Interviewer: The target is phosphoglycolate phosphatase from unclassified Acidobacteriota: MSDSLRVRAVIFDVDGTLVDSLAAYRVVAERAAAPYGLTISDAVVRDALNTTRPFWDLALPPDFADRAETMEKLRREAARLWPEVLRDHGRLCPDAERVLTGLRDRGAKLGIATASRRGSLEALQRVGLIDLFDAVVTREDVTRRKPDPEGLLTCASRLGIAPRDTAYVGDSPLDMEAAHAAGMAAIGLLGGAGDATVLSAAGADRLVESLAMLADVLTVLSTTVLR

The starting binder is a nanobody: QVQLQESGGGLVQAGSSLRLACAATGSTFSIDSMGWYRQAPGKQRGMVAIINRRGNTYYADSVKGRFTISRDNAKNTVYLQMNSLKPEDTATYYCHAVTLERRGGIIRVYYYWGQGTQVTVSS

The two are predicted to dock like this:
């Protein structure tokens, strides 16, 4: 008996989904915070990735001196460090190429909708995986961030596929919320920012332990007959 | 199959405390998490607090520090202790449960809702 979600398109988040960037987030935060004597825990990094709260609002003690000014300095320094840190510490998630190629061979349209800037796609661009995607929407392409569905809807529009025929794959509760707001199926990837509890609470339709499981979760509907 | 029954709502003055309870019956061994959502008139239903099987808790920013979720495993009941209540907390509060069905590396998610209990906070 098939438990699969029937789709014509699959749209992916990047960080924590196609690119394992959790270590890069911790490294960039630690380097930016080092002059201030702050230690950045994995828990704080995960909290920031799972909420709309600014990272440094979570990381700085409430009574930290010159808090607002320090937050802005930390934000700018982290942004400055990010390209190098992502290059050194960002890795493709396992099976990414094989899964994407397999979905495309089955006739799926593929998209990216990420809250990250276009530079965060470097790992995909370096190995040519970006060419497998029929549409790419980044932070520069939208005015509203997740959980607002703008990026997902923009991506689906560029793909020419209705949201109800689209699945969104991400690793945070913000991804699940955005997918539902867009009228898309929500697939949560475990092992990234969100655990099963927060992803299910945010409305995941399916959870998968690896990208490899997408082949079993999704049934790609042929578009050749429907034109 | 899970059934949820809320209790403990009511009308209170701002600054007061209130405790909600939600008792679960049925296939409760499959419950992975329980919690509370709320919906004020004209607003979307939103998460308030969740507690999972391992005891981890998650809160909406608007209630953090004022509300505490807890569970009594012997009674299959979760509680929401609501302190320092504000008029903005006025809403229908819904108990929520999630069950997970695991088949290899694929997990299906099932959602259960209570009928809701009214909390009204007057100024």
């Amino acid at each position: 008996m098939s438990d699969s979600l029937r789709v014509r398109a699959v749209i992916f988040d990047v960080d924590g989904t196609l690119v394992d960037s959790l270590a890069a987030y911790r490294v960039v935060a630690e380097r930016a915070a080092a002059p201030y004597g702050l230690t950045i825990s994995d828990a704080v990094v995960r909290d920031a990735l799972n909420t709309t709260r600014p990272f440094w609002d979570l990381a700085l003690p409430p009574d930290f001196a010159d808090r607002a000014e320090t937050m802005e300095k930390l934000r700018r320094e982290a942004a400055r460090l990010w390209p190098e840190v992502l290059r050194d510490h960002g890795r493709l998630c396992p099976d990414a190429e094989r899964v994407l190629t397999g979905l495309r061979d089955r006739g799926a349209k593929l998209g990216i909708a990420t809250a990250s800037r276009r530079g965060s796609l470097e790992a995909l661009q370096r190995v040519g995986l970006i060419d497998l995607f029929d549409a790419v929407v980044t932070r520069e392409d939208v005015t509203r961030r997740k959980p607002d569905p703008e990026g997902l809807l923009t991506c689906a529009s560029r793909l020419g596929i209705a949201p109800r025929d689209t699945a969104y794959v991400g690793d945070s509760p913000l991804d699940m919320e955005a997918a539902h707001a867009a009228g898309m199926a929500a697939i949560g990837l475990l092992g990234g920012a969100g655990d099963a509890t927060v992803l299910s609470a945010a409305g995941a339709d399916r959870l998968v332990e690896s990208l490899a499981m997408l082949a079993d979760v999704l049934t790609v509907l042929s578009t050749t007959v429907l034109r | 199959q899970v059934q949820l029954q809320e209790s403990g709502g009511g009308l209170v003055q701002a600054g007061s405390s209130l405790r909600l309870a939600c008792a679960a019956t049925g296939s409760t061994f499959s419950i992975d998490s329980m919690g509370w959502y709320r919906q004020a008139p004209g607003k979307q239903r939103g998460m308030v607090a969740i507690i999972n099987r391992r005891g981890n808790t998650y809160y909406a920013d608007s209630v953090k520090g004022r509300f505490t979720i807890s569970r009594d495993n012997a009674k299959n009941t979760v509680y929401l202790q609501m302190n320092s209540l504000k008029p903005e907390d006025t809403a229908t509060y819904y108990c929520h449960a999630v069950t997970l069905e695991r088949r290899g590396g694929i997990i299906r998610v099932y959602y259960y809702w209570g009928q809701g209990t009214q909390v009204t906070v007057s100024s």

Where do they meet?

Designer: All structures and binding effects here are predicted, not measured. Numbering runs sequentially along each chain, without an antibody scheme.

The binder's CDR3 lies along a target strand, with G105 and I107 making backbone hydrogen bonds to target E209 and L207. Nearby, binder Y37, I50, N52 and Y58 meet the target helix carrying T197, V198 and A201. Each round starts from the incumbent, the best design so far.

Interviewer: Would Y58E/I106G outcompete the starting design?

Designer: Plausibly not; they look evenly matched in the prediction, though the pose changes. Binder Y58 hydrogen-bonds to target D195 and rests against T197 and V198, whereas the glutamate lies against target L207. Glycine gives up the isoleucine's contacts with target M213, D216 and V217. A tie in a different pose does not show that either side chain is dispensable in the original one. The incumbent stays.

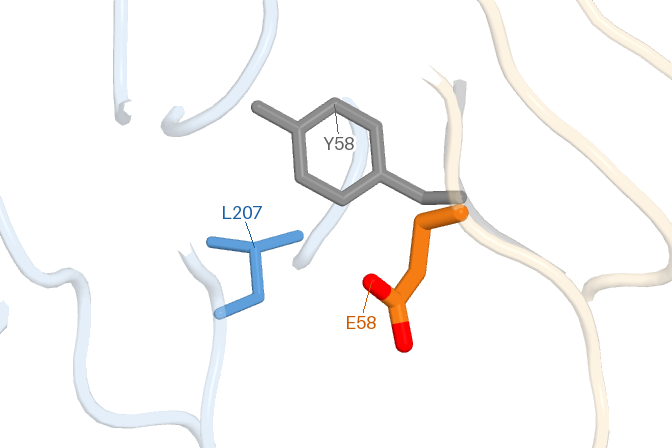
Y58E near target L207, with the old binder laid onto the new pose; old side chains are gray, new ones orange and target residues blue. Each close-up shows one of several predicted models, with close polar atoms joined by dashes; the text counts only contacts that most of the models share.

Interviewer: With I106R/Y111F, would the binder hold on more firmly?

Designer: No, far less firmly, by prediction, and no reliable pose emerges. Arginine brings charge to a largely greasy contact with target M213 and V217. Phenylalanine lacks the hydroxyl that binder Y111 offers the backbone of target S200 and A204. Either could be costly.

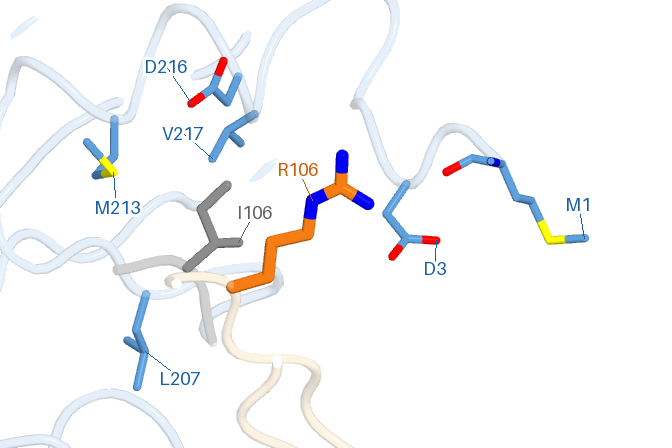
I106R laid onto the earlier pose, near target M213, D216 and V217.

Interviewer: Characterise the effect of L100I/R103S.

Designer: Very unfavourable: predicted binding suffers greatly, and the binder cannot be placed with confidence. Binder L100 only grazes target A196 and L207, and binder R103 has no lasting partner, so the contacts do not explain the loss.

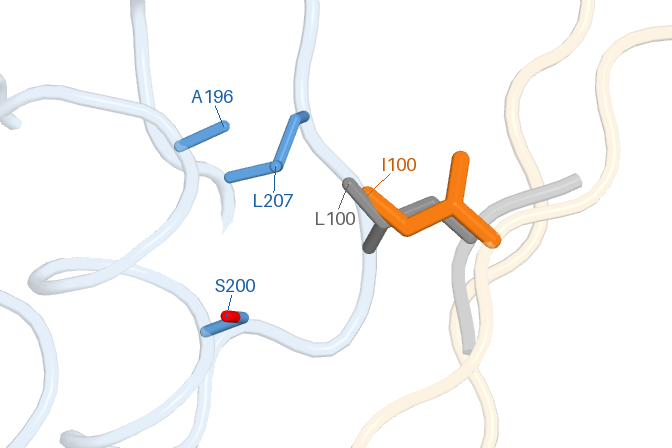
L100I laid onto the earlier pose, near target A196, S200 and L207.

Interviewer: Briefly, how does Y58G/L100I change binding?

Designer: It erodes predicted binding severely, leaving the pose uncertain. Glycine removes the ring and hydroxyl that meet target D195, T197 and V198. L100I moves a branch closer to the backbone and might disturb CDR3, but neither round containing it isolates its effect.

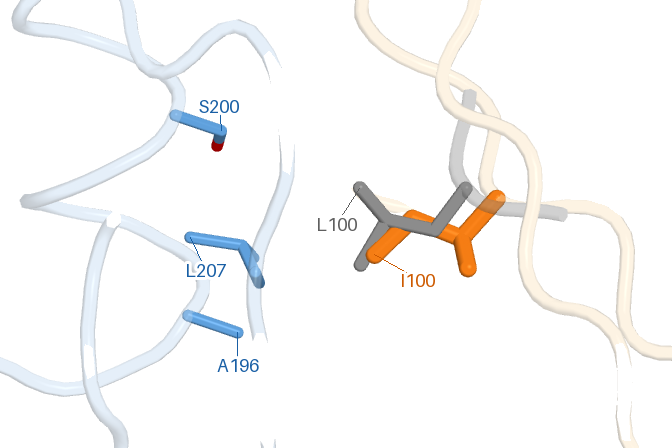
L100I in this variant, overlaid on the earlier pose beside target A196, S200 and L207.

Interviewer: Does R108D/Y111F weaken or strengthen the association?

Designer: It weakens it in the model. Binder R108 forms a salt bridge with target D3 but sits near the like charge of R206. Aspartate pairs with that target arginine instead and hydrogen-bonds to S2. Phenylalanine touches target S200 and G203 without the tyrosine's hydrogen bonds, while binder V109 gains contact with target D205 and R206. Apparently the gains do not cover the losses.

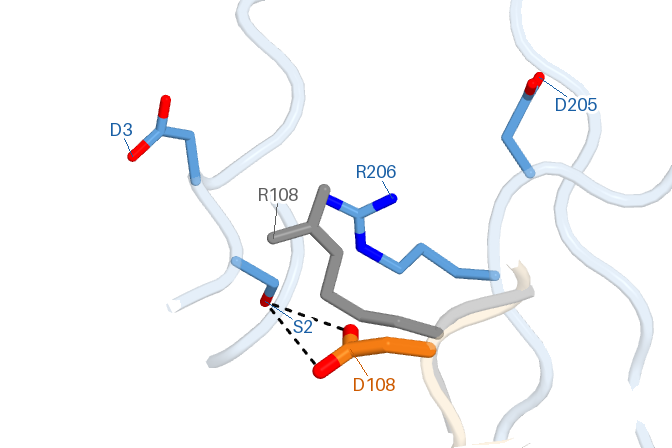
R108D with target S2, D3, D205 and R206.

Interviewer: Would I50T/R108W outcompete the incumbent?

Designer: No, it is predicted to lose heavily, with no dependable pose. Threonine puts a smaller, polar group where binder I50 covers target A201, and tryptophan cannot keep the salt bridge to target D3. Both losses may matter.

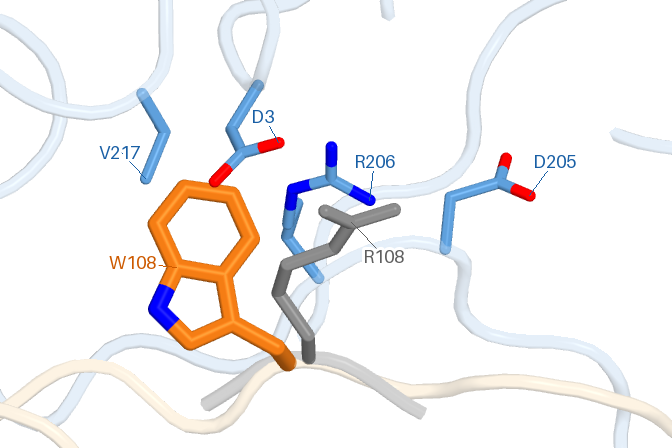
R108W with target D3, D205, R206 and V217.

Interviewer: Would N52T/Y111Q give a firmer hold?

Designer: No, a far looser one is expected, and the placement is unresolved. Binder N52 hydrogen-bonds to target T197, and binder Y111 to the backbone of target S200 and A204. Both replacements can form hydrogen bonds, but their shorter reach may not suit these partners.

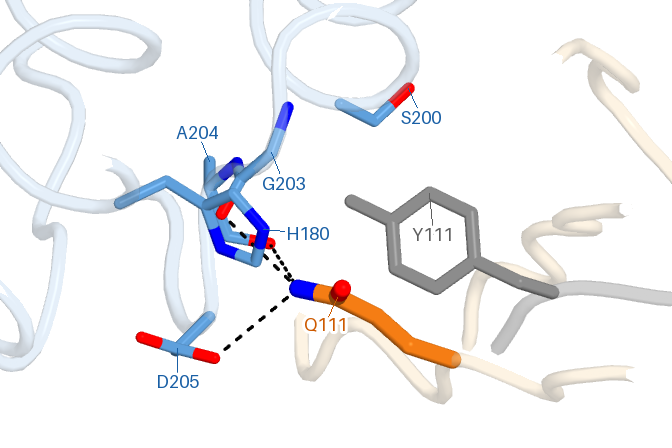
Y111Q with target S200, G203, A204 and D205.

Interviewer: How would you characterise D32Q/V98L?

Designer: Unfavourable: modelled binding suffers. Binder position 32 only brushes target T197 with either side chain. Leucine at 98 presses against target S200, which valine hardly reaches. The added bulk might crowd the helix, although the lost charge could also matter.

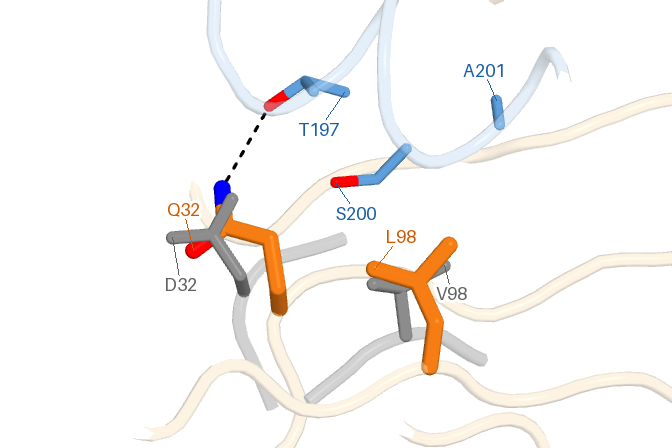
V98L and D32Q with target T197, S200 and A201.

Interviewer: What does G105Y/Y111N do?

Designer: It sharply erodes computed binding, and no trustworthy pose remains. Binder G105 pairs its backbone with target E209, in an arrangement that may leave little room for a ring. Asparagine may also fall short of the target backbone that binder Y111 reaches.

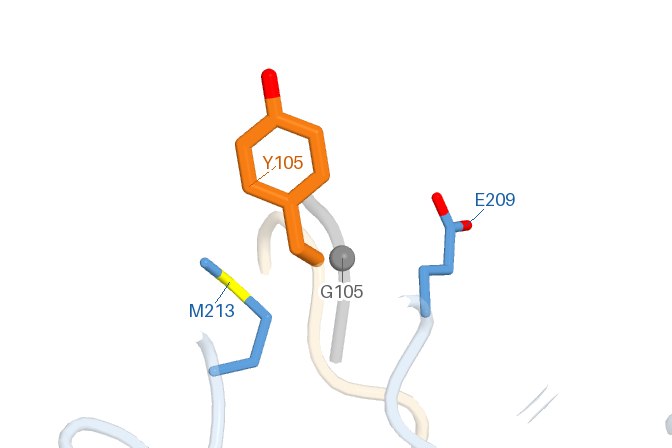
G105Y with target E209 and M213.

Interviewer: Does N56Y/G105D strengthen or weaken the association?

Designer: It weakens it greatly in the prediction, again without a settled pose. Binder N56 has no consistent contact to lose. Aspartate at 105 restricts the backbone and brings negative charge toward target E209, a plausible cause that this pair cannot establish.

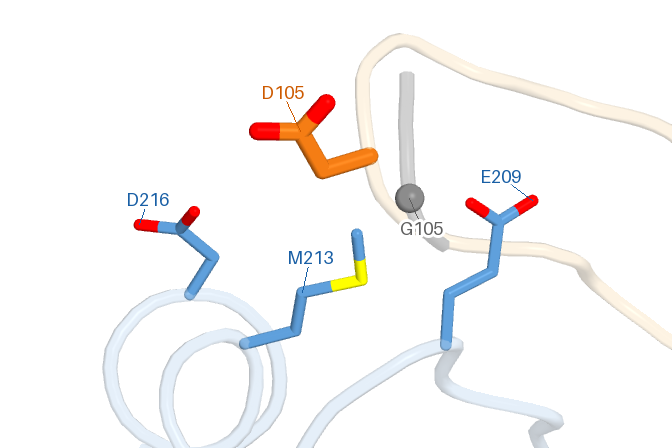
G105D with target E209, M213 and D216.

Interviewer: Would E101L/Y111K outcompete the incumbent?

Designer: Yes, the prediction suggests it would, and it becomes the incumbent. Lysine hydrogen-bonds to the backbone of target G203, replacing the tyrosine's bonds to S200 and A204. Its long, flexible, positive side chain plausibly suits this loop's carbonyls. Binder V109 also gains contact with target A204, D205 and R206. Binder position 101 makes no steady contact before or after, but could contribute indirectly.

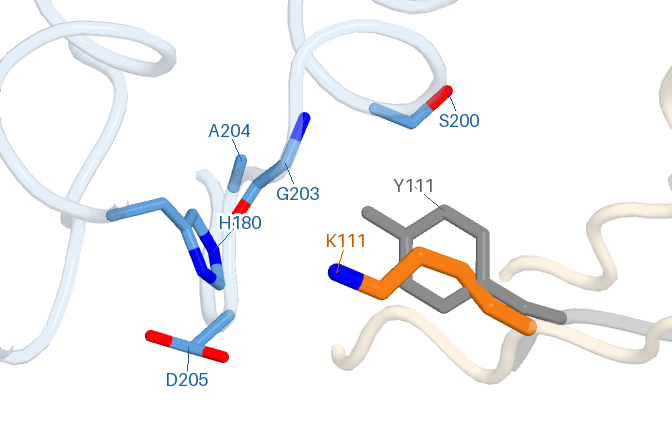
Y111K with target S200, G203, A204 and D205.

Interviewer: With N52A/I107V added, would the binder hold more firmly?

Designer: No, much less firmly, as modelled. Alanine loses the hydrogen bond to target T197 and most of that contact. Valine keeps both the backbone bond and the packing with target L207. That points toward N52A, without clearing the smaller valine.

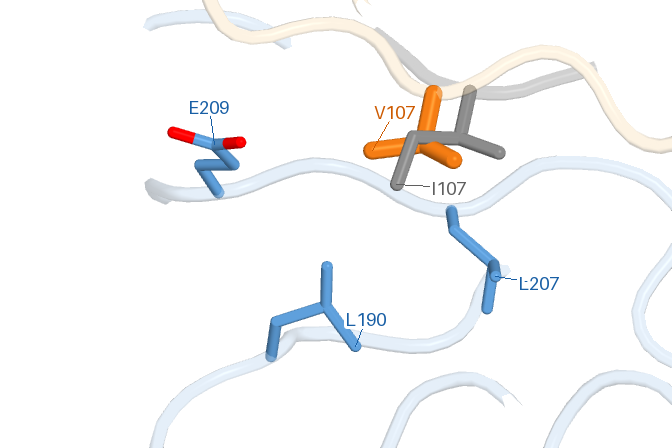
I107V with target L190, L207 and E209.

Interviewer: Characterise the effect of I106R/I107V.

Designer: Strongly unfavourable: expected binding suffers badly, and the pose is uncertain. The two isoleucines cover target M213, V217 and L207, so charging one and shortening the other may undermine CDR3's hydrophobic grip. Each replacement has now appeared in two large losses, though never alone.

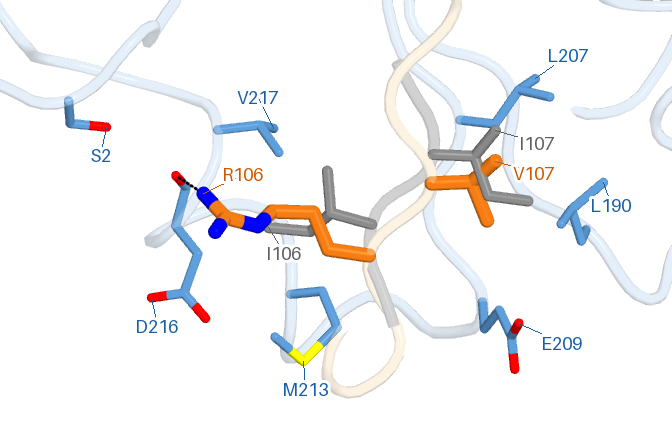
I106R and I107V with target L207, M213, D216 and V217.

Interviewer: How does Y58F/G105A change binding?

Designer: It erodes it, according to the model. Phenylalanine stays against target T197 and V198 but loses the hydrogen bond to D195. Alanine touches target M213, while the backbone bond to E209 disappears. A methyl contact seems poor compensation for these hydrogen bonds.

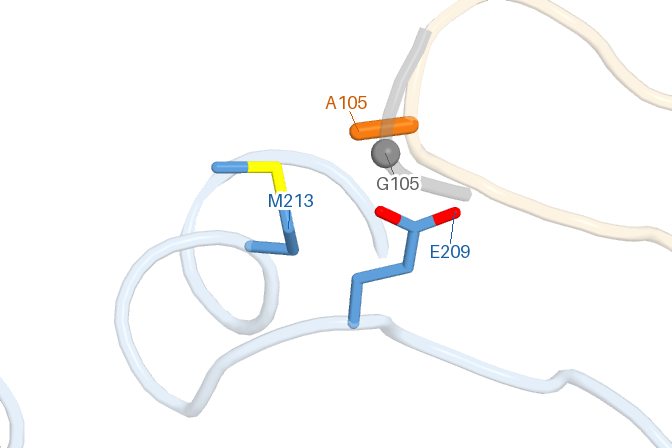
G105A with target E209 and M213.

Interviewer: Does H96K/V109L weaken or strengthen the association?

Designer: It weakens the predicted association greatly. Leucine touches the same target residues as valine, S200 and A204 through L207. Binder position 96 merely shifts its glancing contact from target A201 to S200. These contacts do not explain so large a drop.

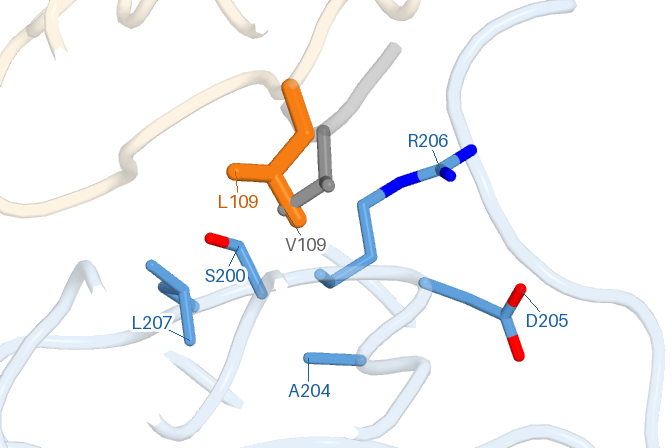
V109L with target S200, A204, D205, R206 and L207.

Interviewer: Would S33A/V109P outcompete the incumbent?

Designer: Yes, it is predicted to, and both replacements carry forward. Alanine, like serine, only skims target T197. Proline keeps just target S200 and D205 of the valine's partners, but may stiffen CDR3 in a useful shape. Meanwhile, binder Y58 leaves target D195 and T197 to lie against target N50 and P173, hydrogen-bonding to the N50 backbone. Neither replacement can take the credit alone.

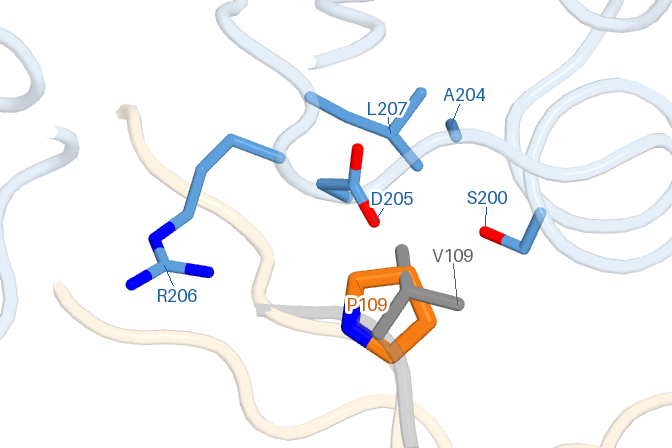
V109P with target S200, A204, D205, R206 and L207.

Interviewer: Would D32S/Y58G make the hold firmer?

Designer: No, the computed hold is far weaker. Binder position 32 remains marginal to target T197, while glycine abandons target N50, P173 and V198. Binder I50 and N52 also lose target A201 and T197, suggesting that the tyrosine helps seat CDR2. A new salt bridge from binder R102 to target E209 does not appear to compensate.

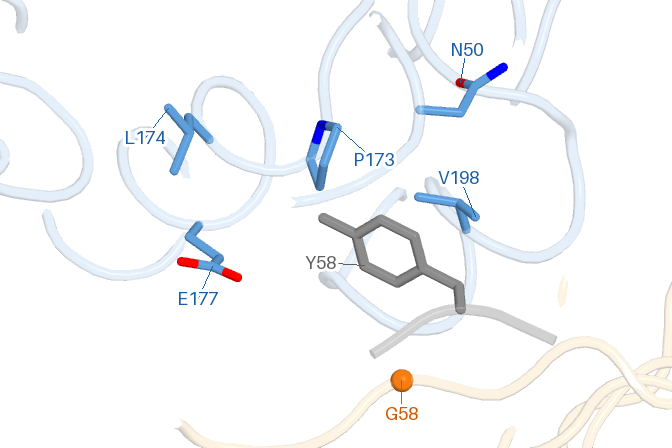
Y58G with target N50, P173, L174, E177 and V198.

Interviewer: Which design comes out best overall?

Designer: The one carrying S33A/E101L/V109P/Y111K, predicted to bind far better than the start: QVQLQESGGGLVQAGSSLRLACAATGSTFSIDAMGWYRQAPGKQRGMVAIINRRGNTYYADSVKGRFTISRDNAKNTVYLQMNSLKPEDTATYYCHAVTLLRRGGIIRPYKYWGQGTQVTVSS

Its interface is modelled with confidence. Binder K111 now hydrogen-bonds to the backbone of target G203 and A204 and forms a salt bridge with D205. The framework participates too: binder Q44 and M47 touch target A181 and E177, and binder D61 hydrogen-bonds to target T51 and T52.

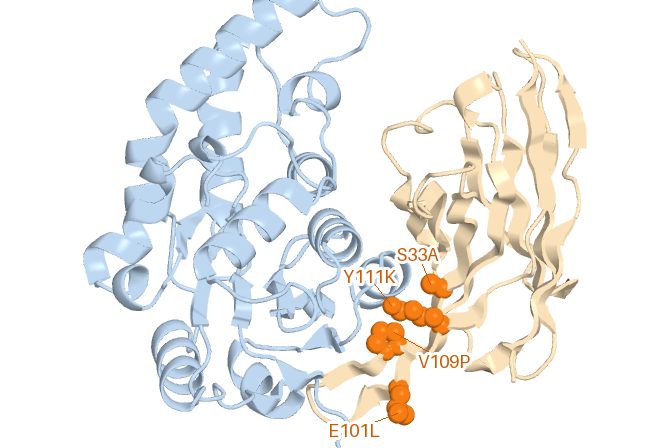
The final complex, with the target pale blue, the binder pale orange and side chains that differ from the start as orange spheres.

Interviewer: So what does this target want from a binder?

Designer: The predictions favor a CDR3 whose backbone pairs with target L207 and E209, with glycine at binder 105, hydrophobic isoleucines at 106 and 107, and arginine at 108 facing target D3. They favor proline at binder 109 and lysine at 111 beside the target's G203 to D205 loop, although these come paired with S33A and E101L.

Around the target helix, they favor keeping binder Y37 bonded to the backbone of target A201, a hydrophobic side chain at binder 50, asparagine at 52 for target T197, and tyrosine at binder 58 for both ring and hydroxyl.

They disfavor variants that enlarge binder 105, put arginine at 106, strip CDR2's hydrogen bonds or fit leucine at 98 or 109. Because every replacement comes with a partner, each single-position lesson remains an inference.